The binder covered a surface on a bacterial Lrp/AsnC family transcriptional regulator where a helix lies beside a strand and the loop that follows it. Hydrophobic side chains make up the middle of this patch, with charged ones around its rim.

Target sequence: MSDKIDDIDVRLLEILQKRGRMKRNELAERVGLTTPAVSERMRKMEEKGIIKGYGAVTDARKLHLDMTAFIFVISESSRFYPSIIRQAENEVEIQECHAITGGGSHLLKVRTRNTASLEKLLGRIQSWQGVLSTRTNIVLSSPKETTAVTLAHLKNRQKEDE

Starting minibinder, 78 residues: GEAEIQRKINQIALALEFGERIVPKGYRQDLEGVRKFVKYVGKKIRNPKQRARLNALEARLKKLMKKHDAVMAAKAAQ

Predicted complex (target, then binder):
Amino acid sequence: MSDKIDDIDVRLLEILQKRGRMKRNELAERVGLTTPAVSERMRKMEEKGIIKGYGAVTDARKLHLDMTAFIFVISESSRFYPSIIRQAENEVEIQECHAITGGGSHLLKVRTRNTASLEKLLGRIQSWQGVLSTRTNIVLSSPKETTAVTLAHLKNRQKEDE
Amino acid sequence: GEAEIQRKINQIALALEFGERIVPKGYRQDLEGVRKFVKYVGKKIRNPKQRARLNALEARLKKLMKKHDAVMAAKAAQ
């Protein structure tokens, strides 16, 4: 499945997770390859879905989205999960939607302009079919927030033939 | 620095405003988390205006916690 990324691919990912706009010729220089060789490796990782895409990482506060919250959604039953997911996908203020264990069905990460807009969003979520209740935690600070994932387990990987 | 502290003070204000506008079930326990964060931020402040603002927010917090406690006591008496 994802069995063919090597140490060079891992180095490319480490760089790209931090500097996604780095030019391919500079990437090539850093990993000791030609530019076409880097381009081919990136194309394969994109084709396999290892690299899902490229986007700007923005600072929501500087864009006047002052409220960040996590919303736990408690649903009646799992039959409503496709509807809840679709509704979450349609809300631009909802940044993440996760199915979770425990007392709730889904965890939402939201960013809104202020408390009033969060209140309005909560009203909409509570009207979703199958939603019994919500619980909201206001984020007080975010000392670590990153899209990068650890690659450490891939650097010491031996030849695993399966 | 002062800018990072100011942002934390602003987020305390937003958390209090949320509890004041919306009386969420169970928010009293979340307010305890806010109280701990107020103490954490307070240890970092050197700017007198930031100190004064945090002190005002702490007073708001205590009032809000008492309001939630009173609501819970009234419901238990029914």
């Amino acid at each position: 499945m994802s069995d063919k990324i090597d140490d060079i691919d891992v180095r490319l990912l480490e760089i790209l997770q931090k500097r996604g706009r780095m030019k391919r010729n500079e990437l090539a220089e850093r990993v000791g390859l030609t530019t076409p060789a880097v381009s081919e490796r990136m194309r394969k990782m994109e084709e396999k879905g290892i690299i899902k895409g490229y986007g700007a990482v923005t600072d929501a506060r500087k864009l006047h989205l002052d409220m960040t919250a996590f919303i736990f959604v408690i649903s009646e039953s799992s039959r409503f999960y496709p509807s809840i997911i679709r509704q979450a996908e349609n809300e631009v203020e909802i940044q993440e939607c996760h199915a979770i264990t425990g007392g709730g069905s889904h965890l939402l990460k939201v960013r809104t302009r202020n408390t009033a807009s969060l209140e309005k969003l909560l009203g909409r979520i509570q009207s979703w079919q199958g939603v019994l209740s919500t619980r909201t935690n206001i984020v007080l600070s975010s000392p670590k927030e990153t899209t990068a994932v650890t690659l450490a387990h891939l650097k010491n990987r031996q030849k695993e033939d399966e | 620095g002062e800018a990072e502290i100011q942002r934390k003070i602003n987020q305390i204000a937003l958390a209090l405003e949320f509890g004041e506008r919306i009386v969420p079930k169970g928010y009293r326990q979340d307010l305890e988390g806010v109280r701990k964060f107020v103490k954490y931020v307070g240890k970092k402040i050197r700017n007198p205006k930031q100190r004064a603002r945090l002190n005002a927010l702490e007073a708001r917090l205590k009032k809000l916690m008492k309001k939630h406690d009173a609501v819970m006591a009234a419901k238990a008496a029914q």

In the starting model, the binder's first helix made most of the contacts, with its Phe18 nestled among the target's Thr115, Leu118, Leu122, Thr136 and Ile138. Every structure and every outcome here was computed, not measured. Each candidate was built from, and compared with, the best design so far, the incumbent.

## Candidate 1

Together, Q11I, L14F, F18N and R21M were predicted to weaken binding. The candidate could not be placed reliably, so its contacts were unknown. The edits removed the binder's Phe18 ring, the Gln11 amide that hydrogen-bonded to the backbone of target Val139, and the Arg21 charge that paired with target Glu119. Any of these losses might have mattered.

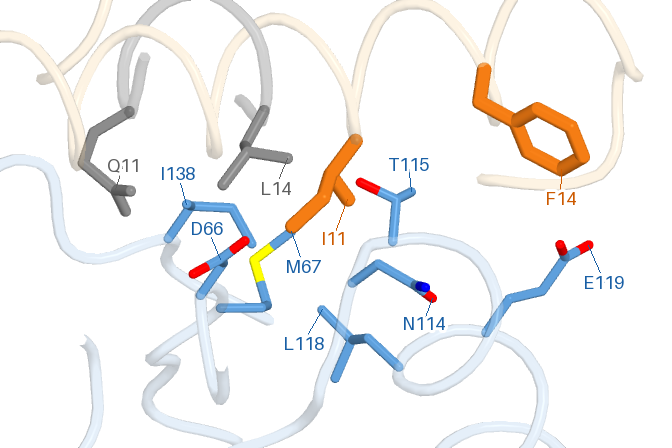
L14F and Q11I, laid onto the earlier pose near target Asp66, Met67 and Ile138, with old side chains gray, new ones orange and target residues blue. Each close-up shows one of several predicted models, with close polar atoms joined by dashes; a bond that most other predictions lack is treated as absent in the text.

## Candidate 2

With A15Y, E17T, F18M and Y27S, modelled recognition of the target was poorer, and no dependable complex emerged. Binder Ala15 had rested against target Ile138, where tyrosine may not fit, but the simultaneous loss of the Phe18 ring and of Glu17, which hydrogen-bonded to target Thr115, left the cause open.

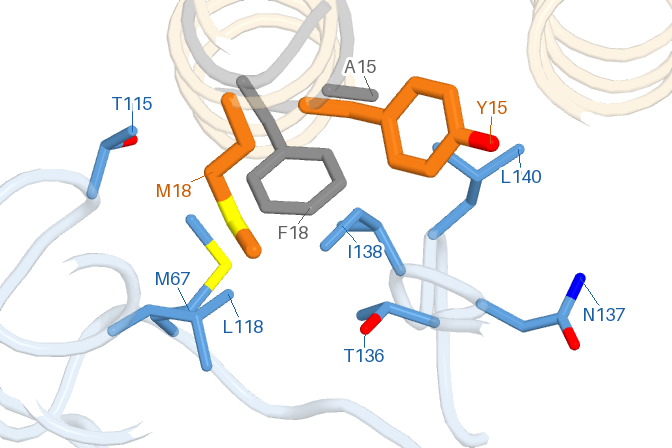
F18M and A15Y, laid onto the earlier pose near target Leu118, Thr136 and Ile138.

## Candidate 3

With R28D, the binder's predicted hold on the target was far stronger. Arg28, in the loop after the first helix, had no lasting partner. Asp28 lay against target Arg135, formed a salt bridge with it, and made a backbone-to-backbone hydrogen bond with target Thr136. Reversing the charge probably let the loop settle along the strand.

Elsewhere, binder Phe18 traded target Leu122 for Glu119, binder Arg21 gained a hydrogen bond to target Thr115, and binder Asp30 lost one to target Asn137. This candidate became the incumbent.

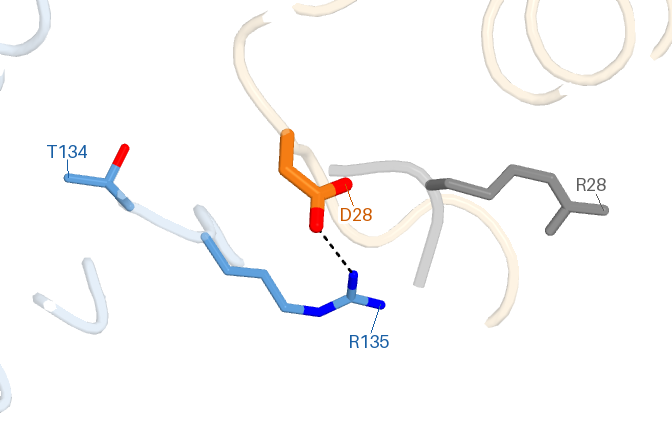
R28D beside target Thr134 and Arg135, with the old binder laid onto the new pose.

## Candidate 4

The Q29I candidate had higher predicted affinity than the incumbent and replaced it. In the binder's loop, Gln29 had only grazed target Thr136 and Ile138; isoleucine did likewise and also brushed target Arg135. A compact nonpolar side chain may suit this spot, though such faint contacts did not explain the gain.

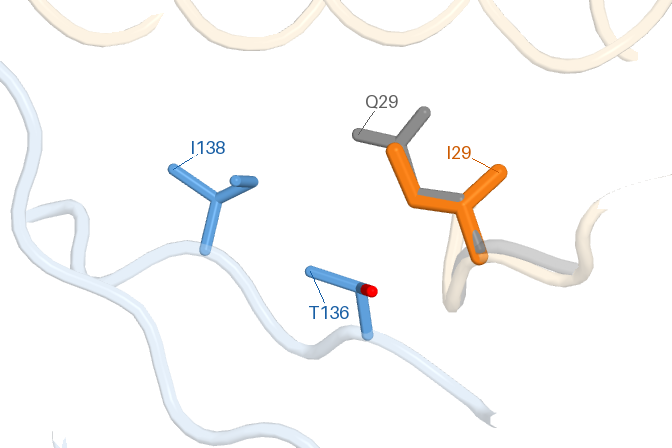
Q29I near target Thr136 and Ile138.

## Candidate 5

K44R was expected to roughly match the incumbent as a binder, and was not kept. Neither side chain at this position in the binder's second helix engaged the target consistently, and the charge stayed the same.

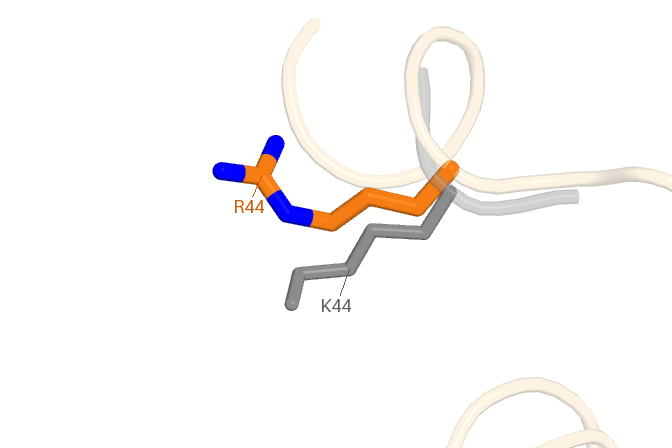
K44R, with no target residue close enough to draw.

## Candidate 6

By the model's reckoning, L14K bound about as well as the incumbent, which stayed. Like leucine, the lysine leaned from the first helix against target Met67, presumably using the hydrocarbon stretch of its side chain.

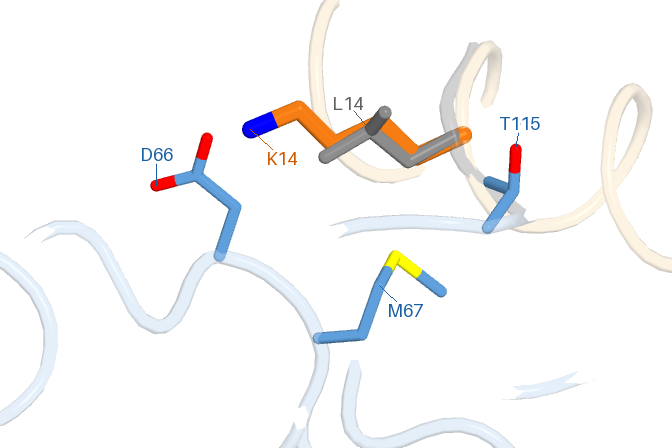
L14K near target Asp66, Met67 and Thr115.

## Candidate 7

I5V, R7E, Q11M and K44R were predicted to leave binding about the same, and were set aside. At binder position 7, glutamate turned a like-charge encounter with target Arg61 into a salt bridge. Binder Met11 still touched target Leu140 but lacked glutamine's hydrogen bond to target Val139. The other two positions had no regular partners. A gain and a loss may have cancelled, or neither mattered much.

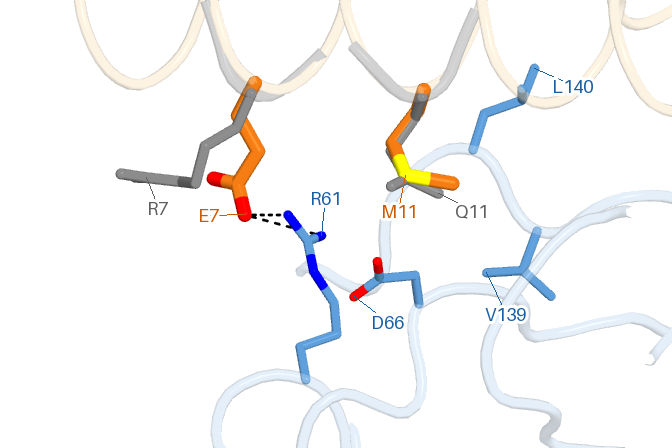
Q11M and R7E near target Arg61, Val139 and Leu140.

## Candidate 8

With D28Y, computed recognition of the target was poorer. Tyrosine preserved the contact with target Arg135 and the backbone bond to target Thr136, but the salt bridge disappeared, as did another between binder Asp30 and the same arginine. Since aspartate beat both arginine and tyrosine, the negative charge itself seemed to count.

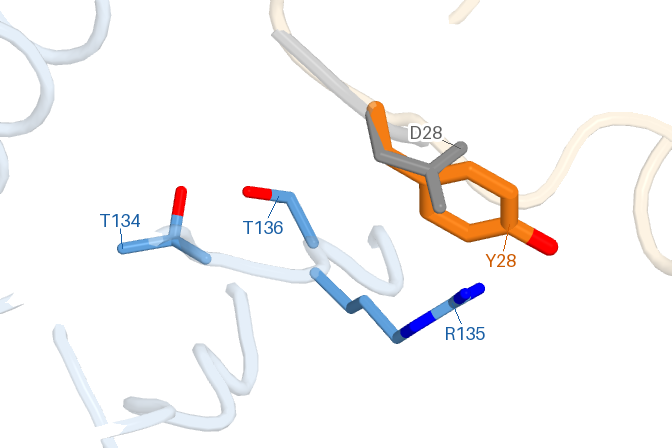
D28Y beside target Thr134, Arg135 and Thr136.

## Candidate 9

With K8Y, L16I, K39E and K63V, the modelled hold on the target was stronger, and all four were carried forward. In the binder's first helix, Tyr8 settled against target Ser141, which lysine had scarcely reached, while binder Phe37 lost contact with that serine. The other edited residues made no persistent contacts. The tyrosine offered the most visible explanation, but it was never tested alone.

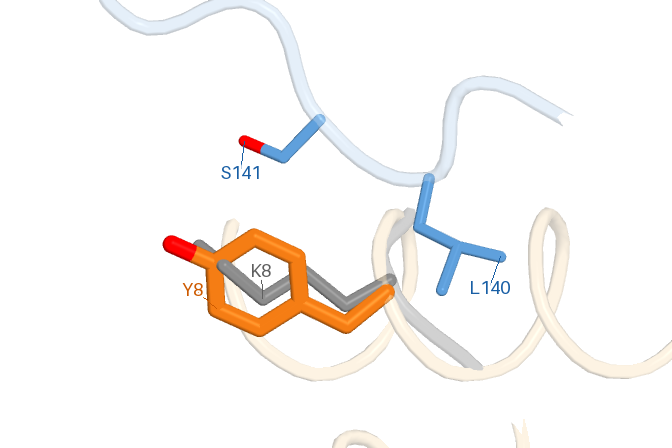
K8Y near target Leu140 and Ser141.

## Candidate 10

N10D gave a predicted affinity similar to the incumbent's and was dropped. Although it sat in the binder's first helix, this residue had no stable target contact as either amide or acid.

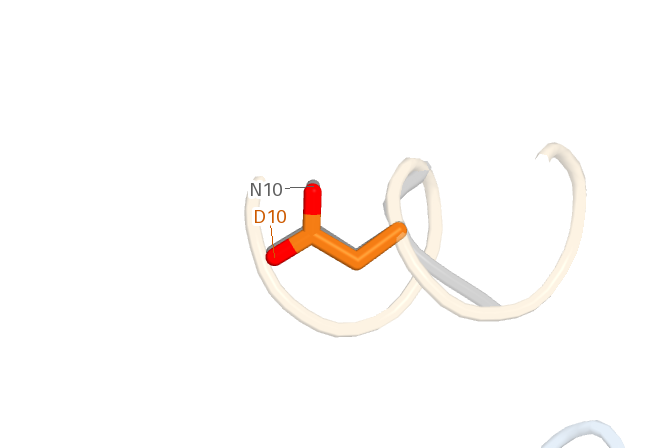
N10D, with no target residue near enough to show.

## Candidate 11

Against R21H, the incumbent was expected to remain the better binder. From the first helix, Arg21 had stretched across target Thr115, Ala116 and Glu119, hydrogen-bonding to the threonine and forming a salt bridge with the glutamate. Histidine managed only a hydrogen bond to that glutamate, probably because it is shorter and mostly uncharged.

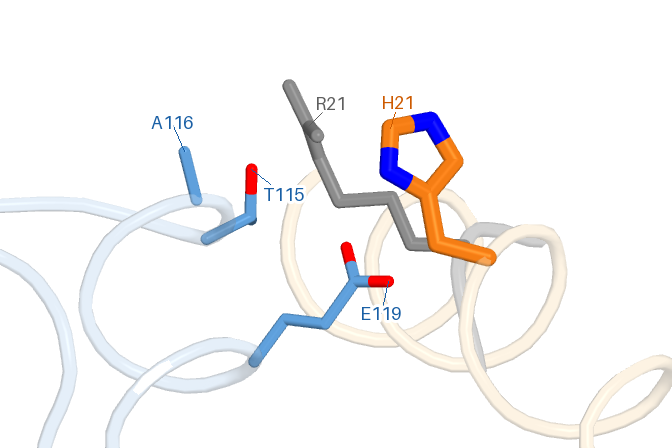
R21H beside target Thr115, Ala116 and Glu119.

## Candidate 12

The model judged the I12L, I22H, K25R and V34Y candidate a far weaker binder, and could not position it with confidence. Binder Ile22 had lain against target Glu119, with which binder Lys25 formed a salt bridge, while binder Ile12 and Val34 had skimmed target Leu140. A polar ring at 22 or extra bulk at 34 could have been disruptive, but the effects could not be separated.

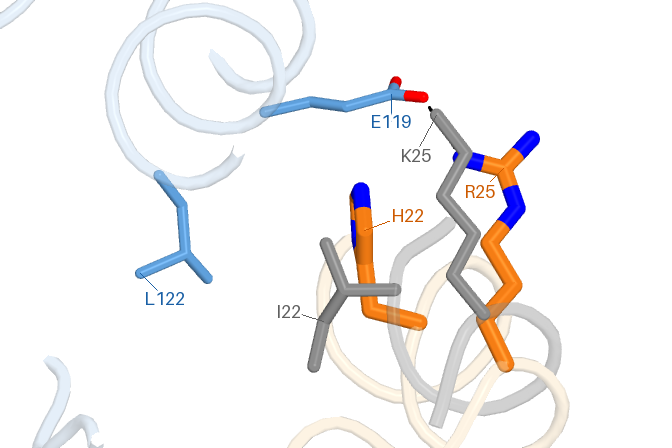
I22H and K25R near target Glu119 and Leu122.

## Candidate 13

N10D, N55D, A56K and A70K were predicted to leave binding essentially unchanged, and none was retained. They added charges to the binder's first and third helices, at positions that held no contact with the target before or after.

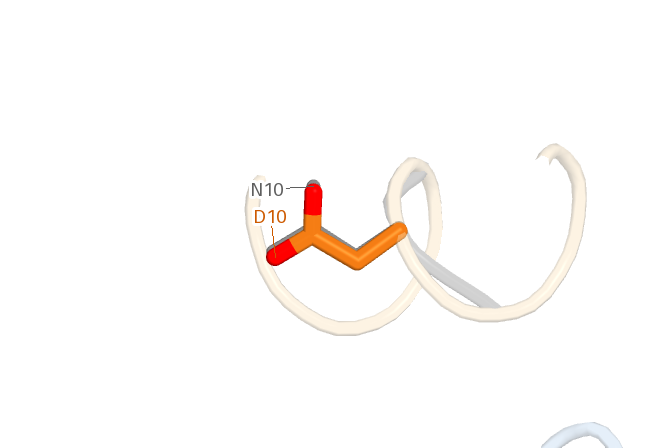
N10D, with no target residue within drawing distance.

## Candidate 14

With I29Y, predicted recognition of the target was far poorer. Tyrosine actually made fuller contact with target Thr136 and Ile138 than isoleucine had. Meanwhile binder Ile22 reached target Leu122, and binder Tyr27 lost target Gly123. The larger ring may have shifted the loop, although the contacts alone did not account for so large a drop.

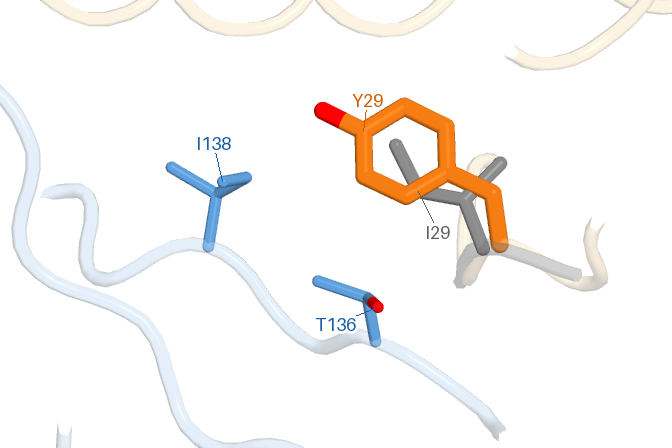
I29Y beside target Thr136 and Ile138.

## Candidate 15

With R21E, the computed hold on the target was weaker. The arginine's contacts gave way to a negative charge close to target Glu119, and binder Tyr27 parted from target Gly123. Taken with the histidine result, this suggested a preference for a long, positive side chain.

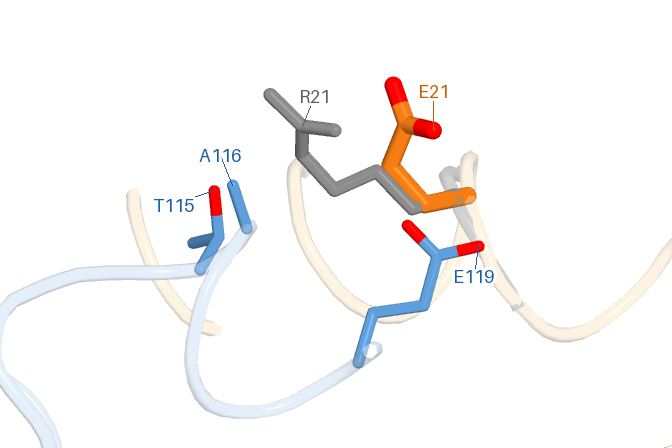
R21E near target Thr115, Ala116 and Glu119.

## Candidate 16

A73K had about the same modelled affinity as the incumbent and was not adopted. This site in the binder's third helix stayed clear of the target with either side chain.

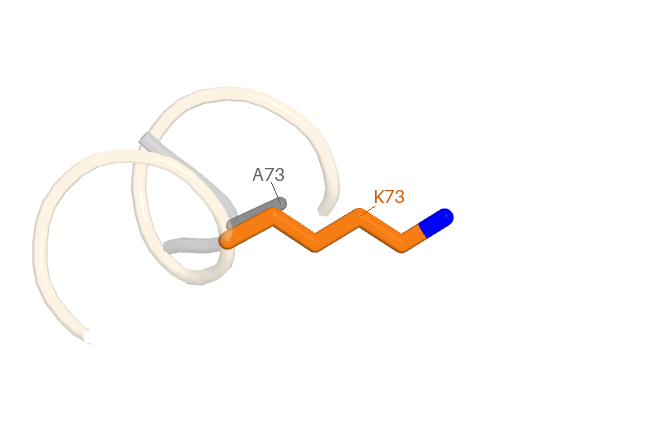
A73K, with no target residue close enough to appear.

## Candidate 17

L14E, F18I, D28H and I29W were expected to leave the incumbent much the better binder. No trustworthy arrangement was found. The candidate lacked both the central Phe18 ring and the Asp28 charge, carried an acid where leucine had met target Met67, and had a large ring at 29. The loop edits echoed earlier unfavorable ones, but no single edit could be blamed.

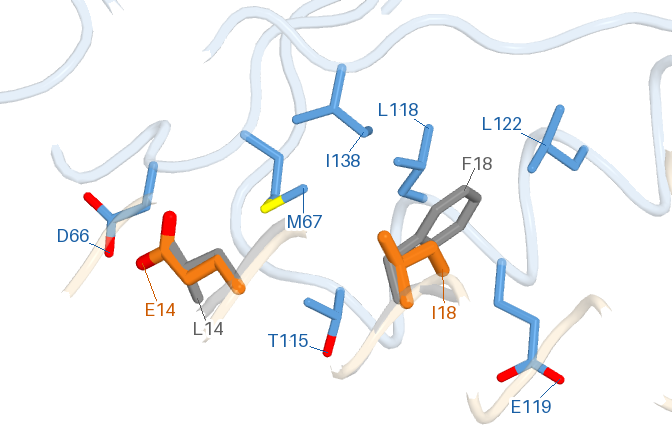
F18I and L14E, laid onto the earlier pose near target Met67, Leu118 and Ile138.

## The final design

The best design was candidate 9, which carried K8Y, L16I, R28D, Q29I, K39E and K63V. It was predicted to bind far better than the start, and its interface was modelled with confidence.

Final sequence: GEAEIQRYINQIALAIEFGERIVPKGYDIDLEGVRKFVEYVGKKIRNPKQRARLNALEARLKVLMKKHDAVMAAKAAQ

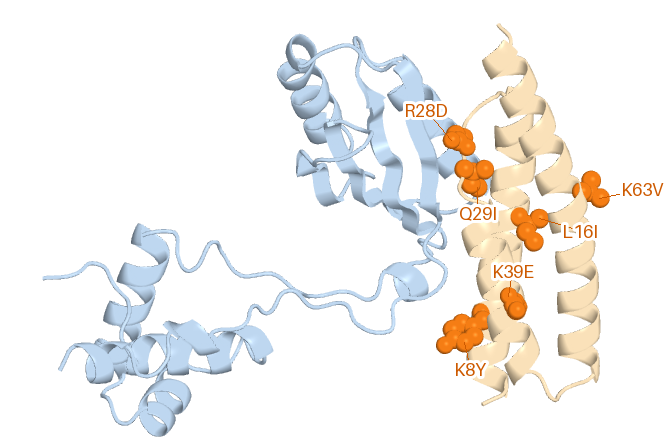
The whole final complex, with the target pale blue, the binder pale orange and side chains that differ from the start as orange spheres.

The predictions favored a binder that gripped with both its first helix and the following loop. The clearest preferences were an acid at binder position 28 facing target Arg135, a long positive side chain at 21 facing target Glu119, and a compact hydrophobic residue at 29. Binder Asp30 and Lys25 joined those respective salt bridges, and the loop's backbone paired with target Thr136.

Binder Phe18 occupied the hydrophobic middle and Tyr8 covered target Ser141; both rings seemed worth keeping, though they were only changed alongside other edits. Position 14 accepted leucine or lysine, and added charges at 10, 55, 56, 70 and 73 made little difference. The predictions argued against removing or reversing the charge at 21 or 28, and against a bulky aromatic at 29, even one that touched more of the target.